# Fitting a minibinder to a GGDEF domain-containing protein

How can a small protein grip a surface where charge and grease sit side by side? This site, on a GGDEF domain-containing protein from Gudongella, mixes arginine, lysine and glutamate with valine and leucine. Burying hydrocarbon there can mean taking water away from a neighbouring charge.

The target sequence: MDNSQDGLLKVIEDLKEENRRLKEKLAELNPIDQLTGLYNRKALYDRLEYEVLRAERNQTFLSLLMLRISEYEEMLQKNGRDMMEVVEKLMANSLKSSVRAVDILGRYGDGSFLILLPDIHANKGPVVAERLKKLIEKELQSTGVKVKFSSGAKLYEGQPVYELLEEVEKLTTLSEREGMGRTHR

The starting binder, 64 residues long: MSFIVVEKESKMLLDAYDAETEEEAIKMYEDDFNVKVDPNKIEFIAVEDDEEFFRVVDEILDAQ

Predicted starting complex, target first:
Amino acid sequence: MDNSQDGLLKVIEDLKEENRRLKEKLAELNPIDQLTGLYNRKALYDRLEYEVLRAERNQTFLSLLMLRISEYEEMLQKNGRDMMEVVEKLMANSLKSSVRAVDILGRYGDGSFLILLPDIHANKGPVVAERLKKLIEKELQSTGVKVKFSSGAKLYEGQPVYELLEEVEKLTTLSEREGMGRTHR
Amino acid sequence: MSFIVVEKESKMLLDAYDAETEEEAIKMYEDDFNVKVDPNKIEFIAVEDDEEFFRVVDEILDAQ
Repeated sequence: MDNSQDGLLKVIEDLKEENRRLKEKLAELNPIDQLTGLYNRKALYDRLEYEVLRAERNQTFLSLLMLRISEYEEMLQKNGRDMMEVVEKLMANSLKSSVRAVDILGRYGDGSFLILLPDIHANKGPVVAERLKKLIEKELQSTGVKVKFSSGAKLYEGQPVYELLEEVEKLTTLSEREGMGRTHR
Repeated sequence: MSFIVVEKESKMLLDAYDAETEEEAIKMYEDDFNVKVDPNKIEFIAVEDDEEFFRVVDEILDAQ
């Protein structure tokens, strides 16, 4: 009896460990952000590598647009996690219905969304960003939460993907520090 | 040459396109969003260069 029970306990422990390892592997392969259902950061990176190659092959523009909740930590402290998760889900729904079919949309981080814009020069970023902000503001009216947005747009000019991402993130931070909410490029 | 796409009633900026004619820009917009443009609701504003483009965008935003 004790040997049988010890053998069963060992099997249970081995299965738990294998289950944990399988979950870790599944998470590595999962391209989807659990909160929003959009592409996650890794999937965005992988897709950007593909879109860079496509833009080079076709000799077409490729731009990135980052849209972020300004002062996210202050907003989280003021509104609480549950409300901010609702806000991000509503933002994701609005963005999903608002981008072009060819655009690639994902959640880059807490309160931060990245859009890959094939065939669009970054100079057009302010127009795209303003439309998206207005549609999100409309979607958020029922929550009573007022969100300020920071945004940045960057043209692919031959940079490595990691550098392109750092550049658009830096431009978005500049937009936040200036306080006007307009797209920096 | 570029076209700025604006909703007439709200003055909301919708999009922008590099195109030679308004008709070309309309088709690009319709293809991108799978819609049919209603000329009573959507305006296409021609701009010749980047300087004019940003000036027009800023004017629309400042008027809101």

All structures and effects here come from computed predictions of the complex, not from measurements. Each trial is compared with the parent sequence, the best design up to that point.

## p.Ser2Thr + p.Asp32Glu + p.Phe54Asp

What happens when the binder's first strand and both helices change at once? The combination is predicted to impair binding. In the parent, Ser2 has no steady partner, Asp32 forms a salt bridge with target Arg100, and Phe54 rests against target Asn123 and Arg185. The variant cannot be placed reliably, and no single replacement can be blamed.

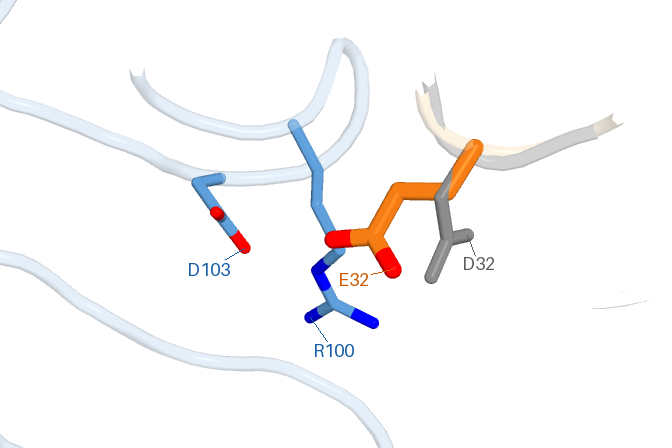
The p.Asp32Glu replacement, overlaid on the parent's pose near target Arg100 and Asp103, with the old side chain gray, the new one orange and target residues blue. Only one of the repeated predictions is pictured each time, with dashes for its possible hydrogen bonds; the discussion ignores those that don't recur across predictions.

## p.Ala16Val

How does valine fare in the second strand? It is predicted to impair binding. The binder's Ala16 fits against target Lys124 and Val127, whereas the valine variant has no dependable pose. A branched side chain may be too bulky here.

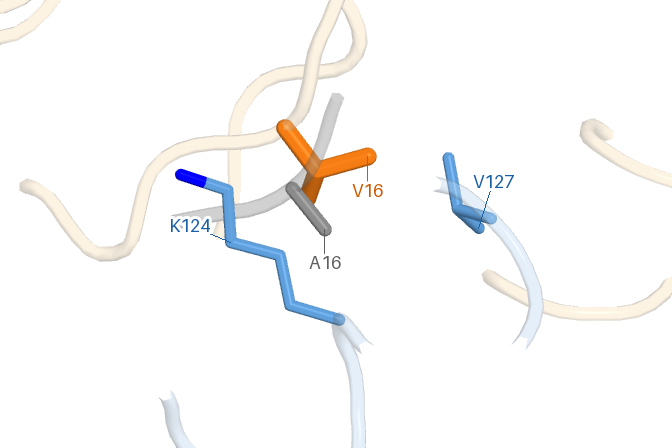
The p.Ala16Val replacement beside target Lys124 and Val127.

## p.Ala16Ser + p.Leu61Val + p.Gln64Ala

What about serine there, with shorter side chains near the C-terminus? Together they are predicted to impair binding. Besides altering Ala16, they shorten Leu61, which lies against target Glu130 and Arg182, and remove the amide of Gln64, a residue hydrogen-bonded to target Lys134. The new arrangement is uncertain, and any of these changes could be responsible.

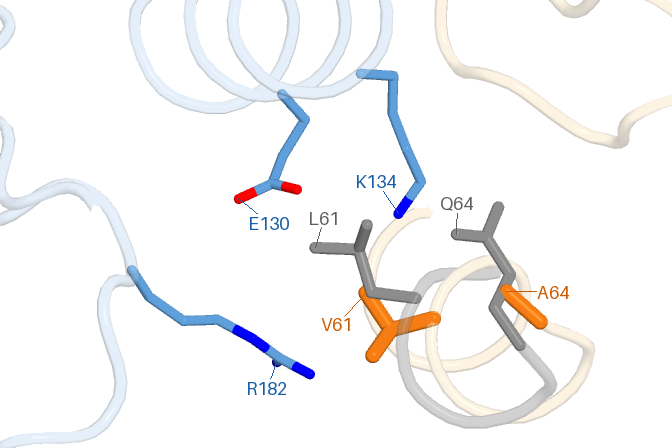
The p.Leu61Val + p.Gln64Ala replacements on the parent's pose, with target Glu130, Lys134 and Arg182.

## p.Asp32Arg

What does reversing a charge in the first helix do? The reversal is predicted to impair binding, and leaves no convincing complex. The binder's Asp32 pairs with target Arg100, so arginine probably turns an attraction into a repulsion.

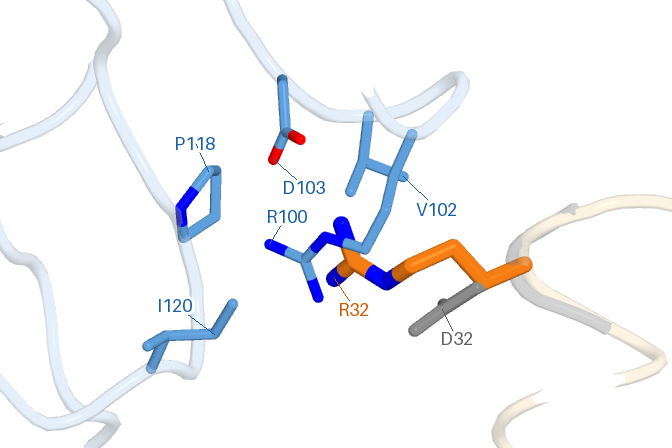
The p.Asp32Arg replacement on the parent's pose, near target Arg100 and Asp103.

## p.Leu14Arg + p.Asp18Leu + p.Phe33Tyr

How do two second-strand replacements combine with tyrosine in the first helix? This set is predicted to impair binding. The parent's Leu14 hydrogen-bonds through its backbone to target Arg131, Phe33 leans on target Arg100 and Arg131, and Asp18 has no consistent contact. Adding positive charge near arginines is a plausible problem, but the variant's placement is unresolved and the effects cannot be separated.

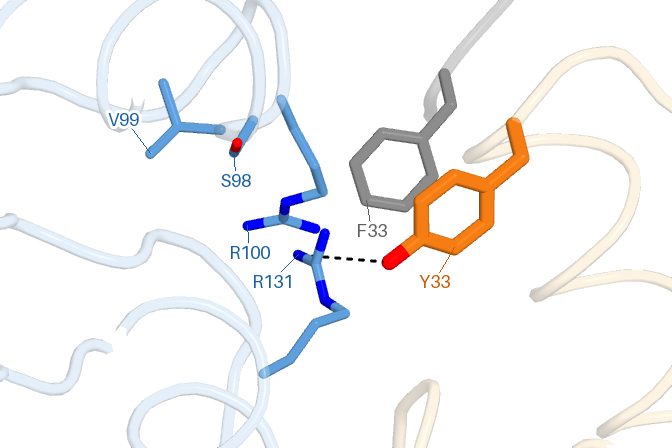
The p.Phe33Tyr replacement with target Ser98, Val99, Arg100 and Arg131.

## p.Asp50Asn

Does swapping an acid for its amide matter in the second helix? The swap is predicted to impair binding. The binder's Asp50 hydrogen-bonds to target Asn123. Asparagine could do likewise, yet yields no reliable pose, so the lost negative charge may be what matters.

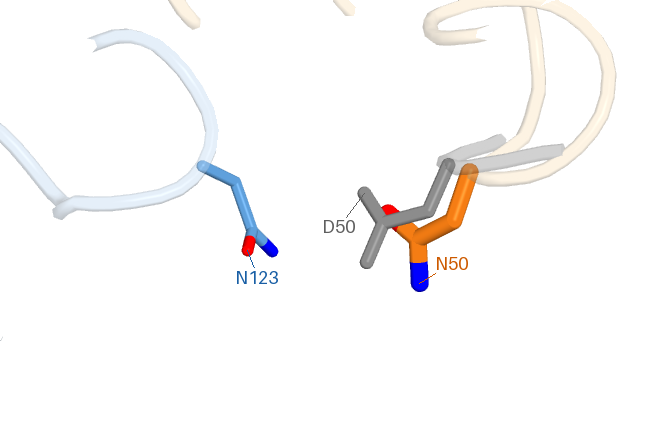
The p.Asp50Asn replacement on the parent's pose, beside target Asn123.

## p.Leu61Asn

What does a polar residue do late in that helix? Asparagine is predicted to impair binding, with the binder's position left in doubt. Leu61 lies along target Glu130 and Arg182, whose charged tips sit on hydrocarbon stems. A short amide probably covers those stems less well.

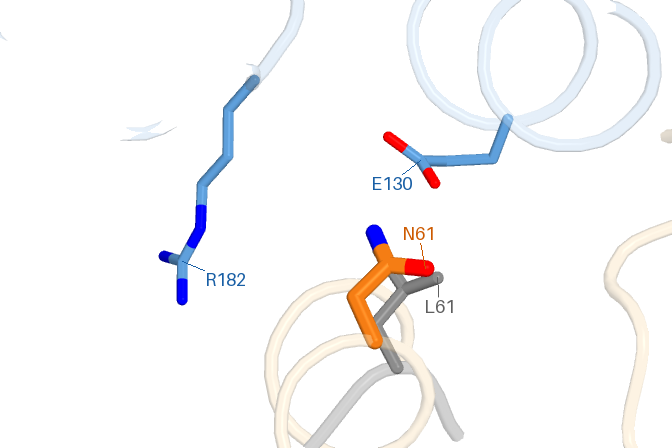
The p.Leu61Asn replacement near target Glu130 and Arg182.

## p.Phe33Ile

How does isoleucine compare with an aromatic ring in the first helix? It is predicted to impair binding. The binder's Phe33 meets target Arg100 and Arg131, and aromatic faces can interact favorably with arginine's flat, charged end. Isoleucine lacks such a face, which may explain why no trustworthy complex emerges.

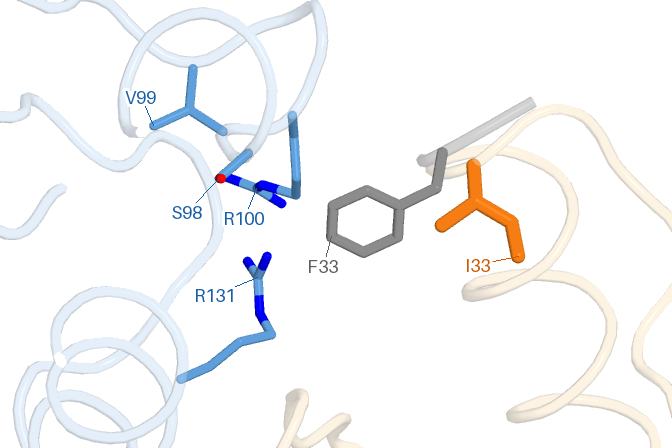
The p.Phe33Ile replacement on the parent's pose, with target Arg100 and Arg131.

## p.Phe54Gln

And if a ring in the second helix becomes an amide? Glutamine is predicted to improve binding greatly, and joins the parent sequence. Where Phe54 rested against target Asn123 and Arg185, Gln54 hydrogen-bonds to Arg185. The binder's Asp50 also trades its hydrogen bond with Asn123 for a salt bridge with Arg185. This edge of the site seems to suit polar partners better than a ring.

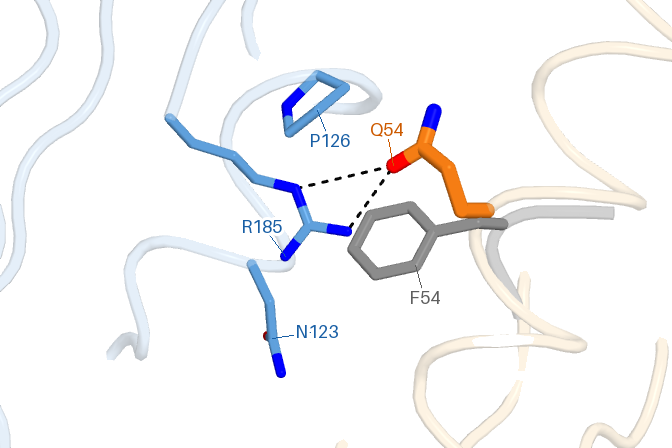
The p.Phe54Gln replacement with target Asn123, Pro126 and Arg185.

## p.Leu14Ile

Does it matter where a second-strand side chain branches? Isoleucine is predicted to impair binding severely. The backbone hydrogen bond to target Arg131 survives, but the binder's Met12 loses contact with target Arg131 and Leu135. Branching next to the backbone may shift the adjoining loop.

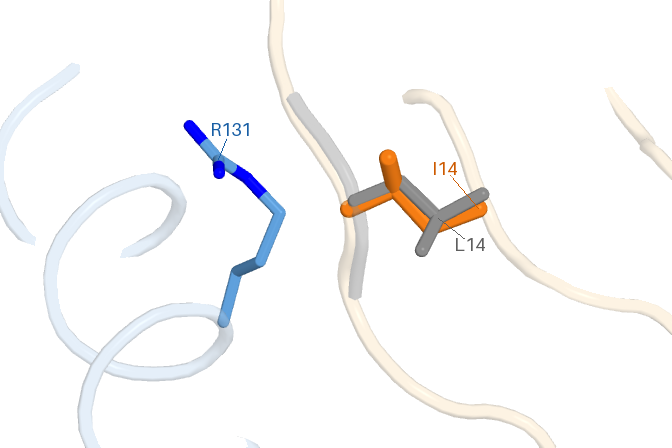
The p.Leu14Ile replacement beside target Arg131.

## p.Asp18Ser

What follows from serine farther along that strand? The replacement is predicted to impair binding sharply. In the current parent, Asp18 forms a salt bridge with target Lys124, which Ser18 only grazes. The binder gains a backbone hydrogen bond from Ala16 to Lys124 and a contact between Phe53 and target Asn123, but these apparently cannot make up for the charge pair.

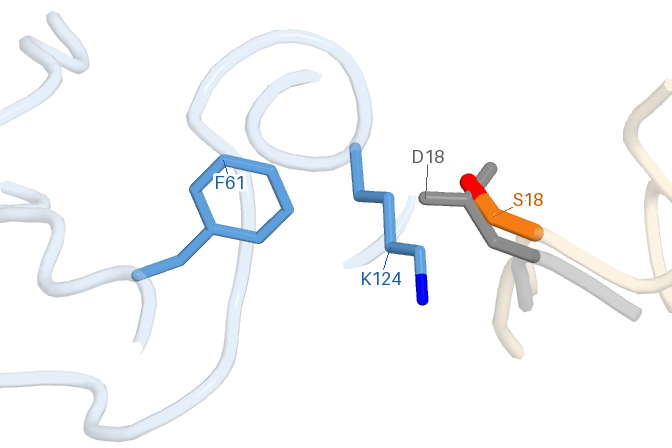
The p.Asp18Ser replacement near target Phe61 and Lys124.

## p.Asp15Val

How does exchanging the strand's other aspartate for valine turn out? It is predicted to improve binding, and is carried forward. Asp15 only brushes target Val127, Val128 and Arg131, and Val15 just skims Val127. The benefit may come from removing a charge beside hydrocarbon, or from valine's preference for strands. Elsewhere in the binder, Ser2 gains a hydrogen bond to target Lys124, Phe53 meets target Asn123, and Leu14 nestles against Arg131 in place of its backbone hydrogen bond.

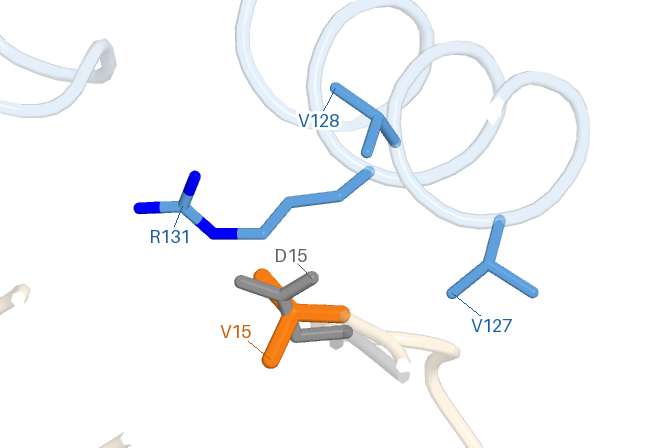
The p.Asp15Val replacement with target Val127, Val128 and Arg131.

## p.Gln54Phe

What does phenylalanine do at position 54 in this new background? Its return is predicted to impair binding substantially. The ring cannot supply Gln54's hydrogen bond to target Arg185, and the complex becomes uncertain, in keeping with the earlier comparison of these residues.

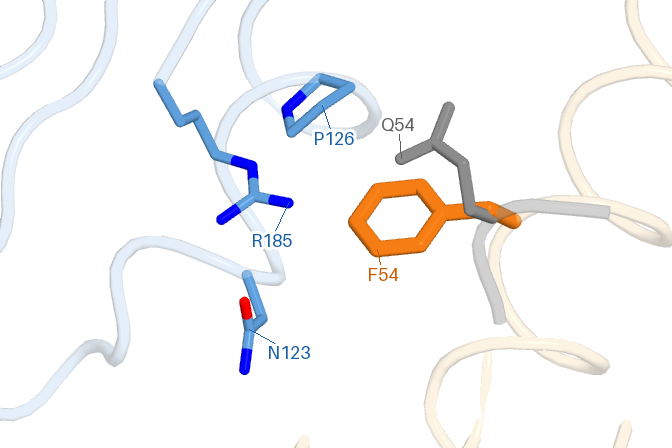
The p.Gln54Phe replacement near target Asn123, Pro126 and Arg185.

## p.Leu14Phe

How does an aromatic residue fare at position 14? Phenylalanine is predicted to impair binding heavily. Like leucine, it sits against target Arg131, but the binder's Met12 loses target Lys134 and its Leu13 loses target Glu130. As with isoleucine, a different shape here seems to unsettle the neighbouring loop.

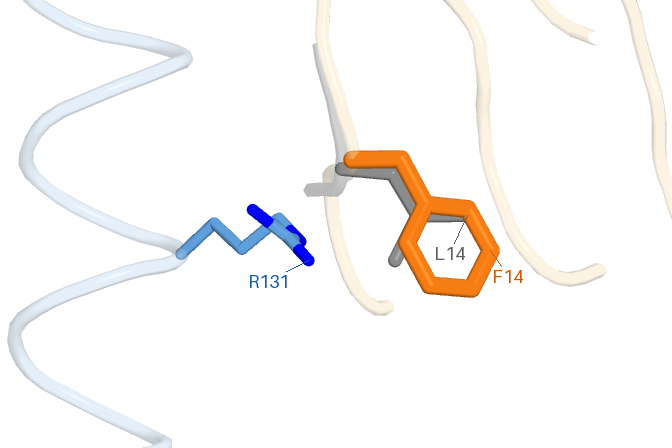
The p.Leu14Phe replacement beside target Arg131.

## p.Leu13Lys

What about lysine in the loop before the second strand? It is predicted to impair binding by a wide margin. The binder's Leu13 covers target Val127 and Glu130. Lysine could in principle pair with the glutamate, but no credible pose results, suggesting that nonpolar cover matters more.

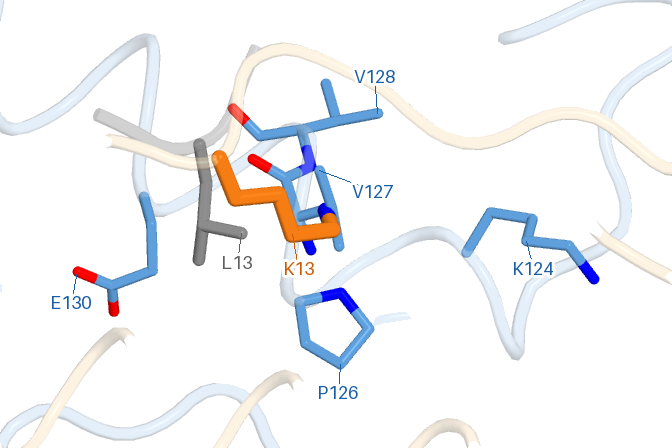
The p.Leu13Lys replacement on the parent's pose, near target Val127 and Glu130.

## p.Tyr17Asp

What if the second strand's tyrosine becomes an acid? Aspartate is predicted to impair binding strongly, leaving the binder without a well-defined placement. Tyr17 makes only a glancing contact with target Lys124, so contacts do not explain the loss. The ring may support the binder's own fold.

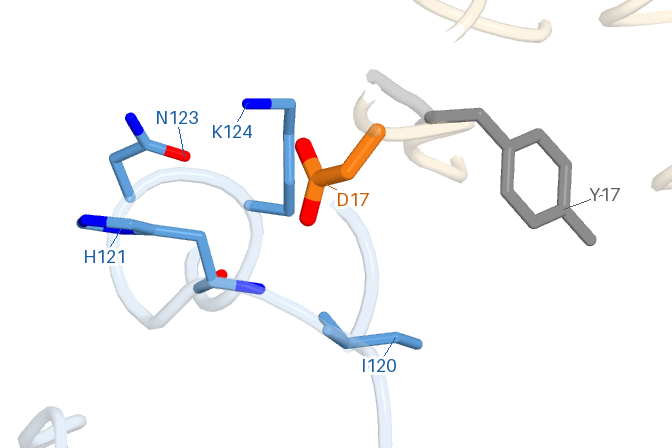
The p.Tyr17Asp replacement on the parent's pose, near target His121 and Lys124.

## p.Val15Trp + p.Phe33Trp + p.Val47Ala

What comes of two tryptophans plus an alanine in the third strand? The trio is predicted to improve binding greatly, and becomes the parent sequence. Where Val15 hardly reached target Val127, Trp15 lies against target Arg100, Leu117, Ile120, Val128 and Arg131. Trp33 keeps phenylalanine's contacts with both arginines and extends to target Ser98 and Val99. Position 47 has no steady target contact before or after.

The binder's Leu14 swaps back to its backbone hydrogen bond with Arg131, Val57 reaches Val127, and Phe53 leaves target Asn123. Broad rings plausibly suit this mix of hydrocarbon and arginine, though no replacement can be credited alone.

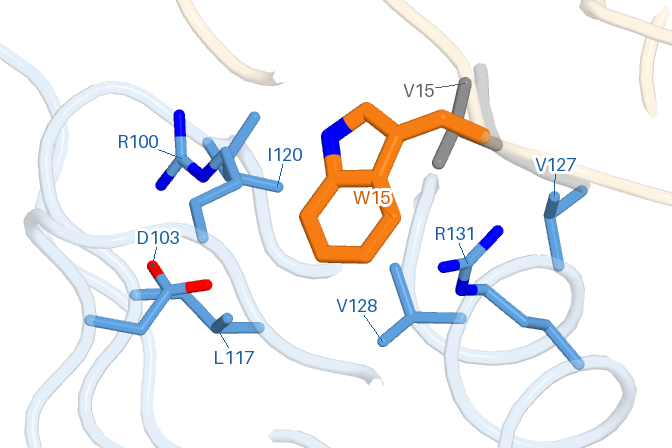
The p.Val15Trp replacement among target Arg100, Leu117, Ile120, Val128 and Arg131.

## p.Asp18Glu

Does lengthening the acid at position 18 make a difference? Predicted binding is essentially unchanged, so the parent keeps aspartate. Both acids form the salt bridge with target Lys124. Taken with the serine result, this suggests that charge matters more than exact length.

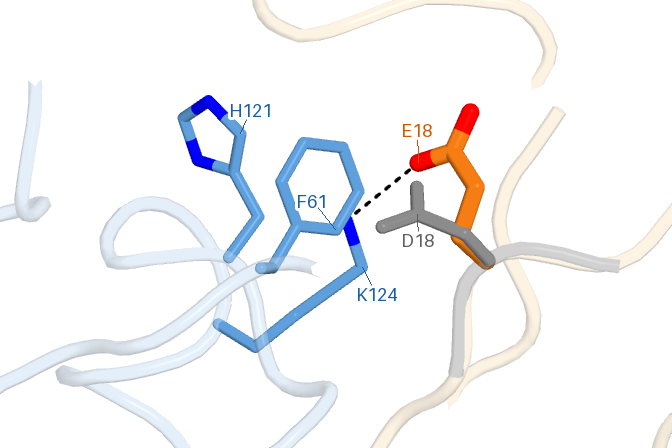
The p.Asp18Glu replacement with target Phe61, His121 and Lys124.

## The resulting design

The best design differs from the start by p.Asp15Trp + p.Phe33Trp + p.Val47Ala + p.Phe54Gln. It is predicted to bind far better, and its interface is modelled with confidence.

Its sequence: MSFIVVEKESKMLLWAYDAETEEEAIKMYEDDWNVKVDPNKIEFIAAEDDEEFQRVVDEILDAQ

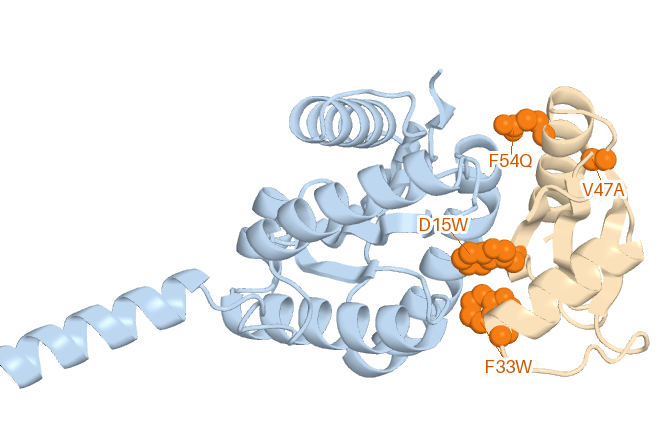
The whole complex, with the target pale blue, the binder pale orange and side chains that differ from the start as orange spheres.

## What this target wants from a binder

The predictions favor large aromatic side chains at binder positions 15 and 33, with the caveat that the tryptophans were only tried together. Trp15 reaches the target's nonpolar Leu117, Ile120 and Val128, and both rings meet target Arg100 and Arg131.

Around them, the favored binder keeps Met12, Leu13, a small Ala16, Phe53, Val57 and Leu61, covering target Val127 and the stems of nearby charged residues. Leu14 provides a backbone hydrogen bond and appears to help seat the loop before it.

Acids are favored opposite the target's positive charges: binder Asp32 for Arg100, and aspartate or glutamate at binder position 18 for Lys124, which also hydrogen-bonds to binder Ser2. Gln54 and Asp50 are preferred too, although their contacts with target Arg185 are not among the steady ones in the final model.

The predictions argue against positive charge at binder positions 13 and 32, removing the acid at 18 or 50, valine at 16, isoleucine at 33, asparagine at 61 and phenylalanine at 54. They also disfavor isoleucine or phenylalanine in place of Leu14, and aspartate in place of Tyr17, however slight that tyrosine's contact looks.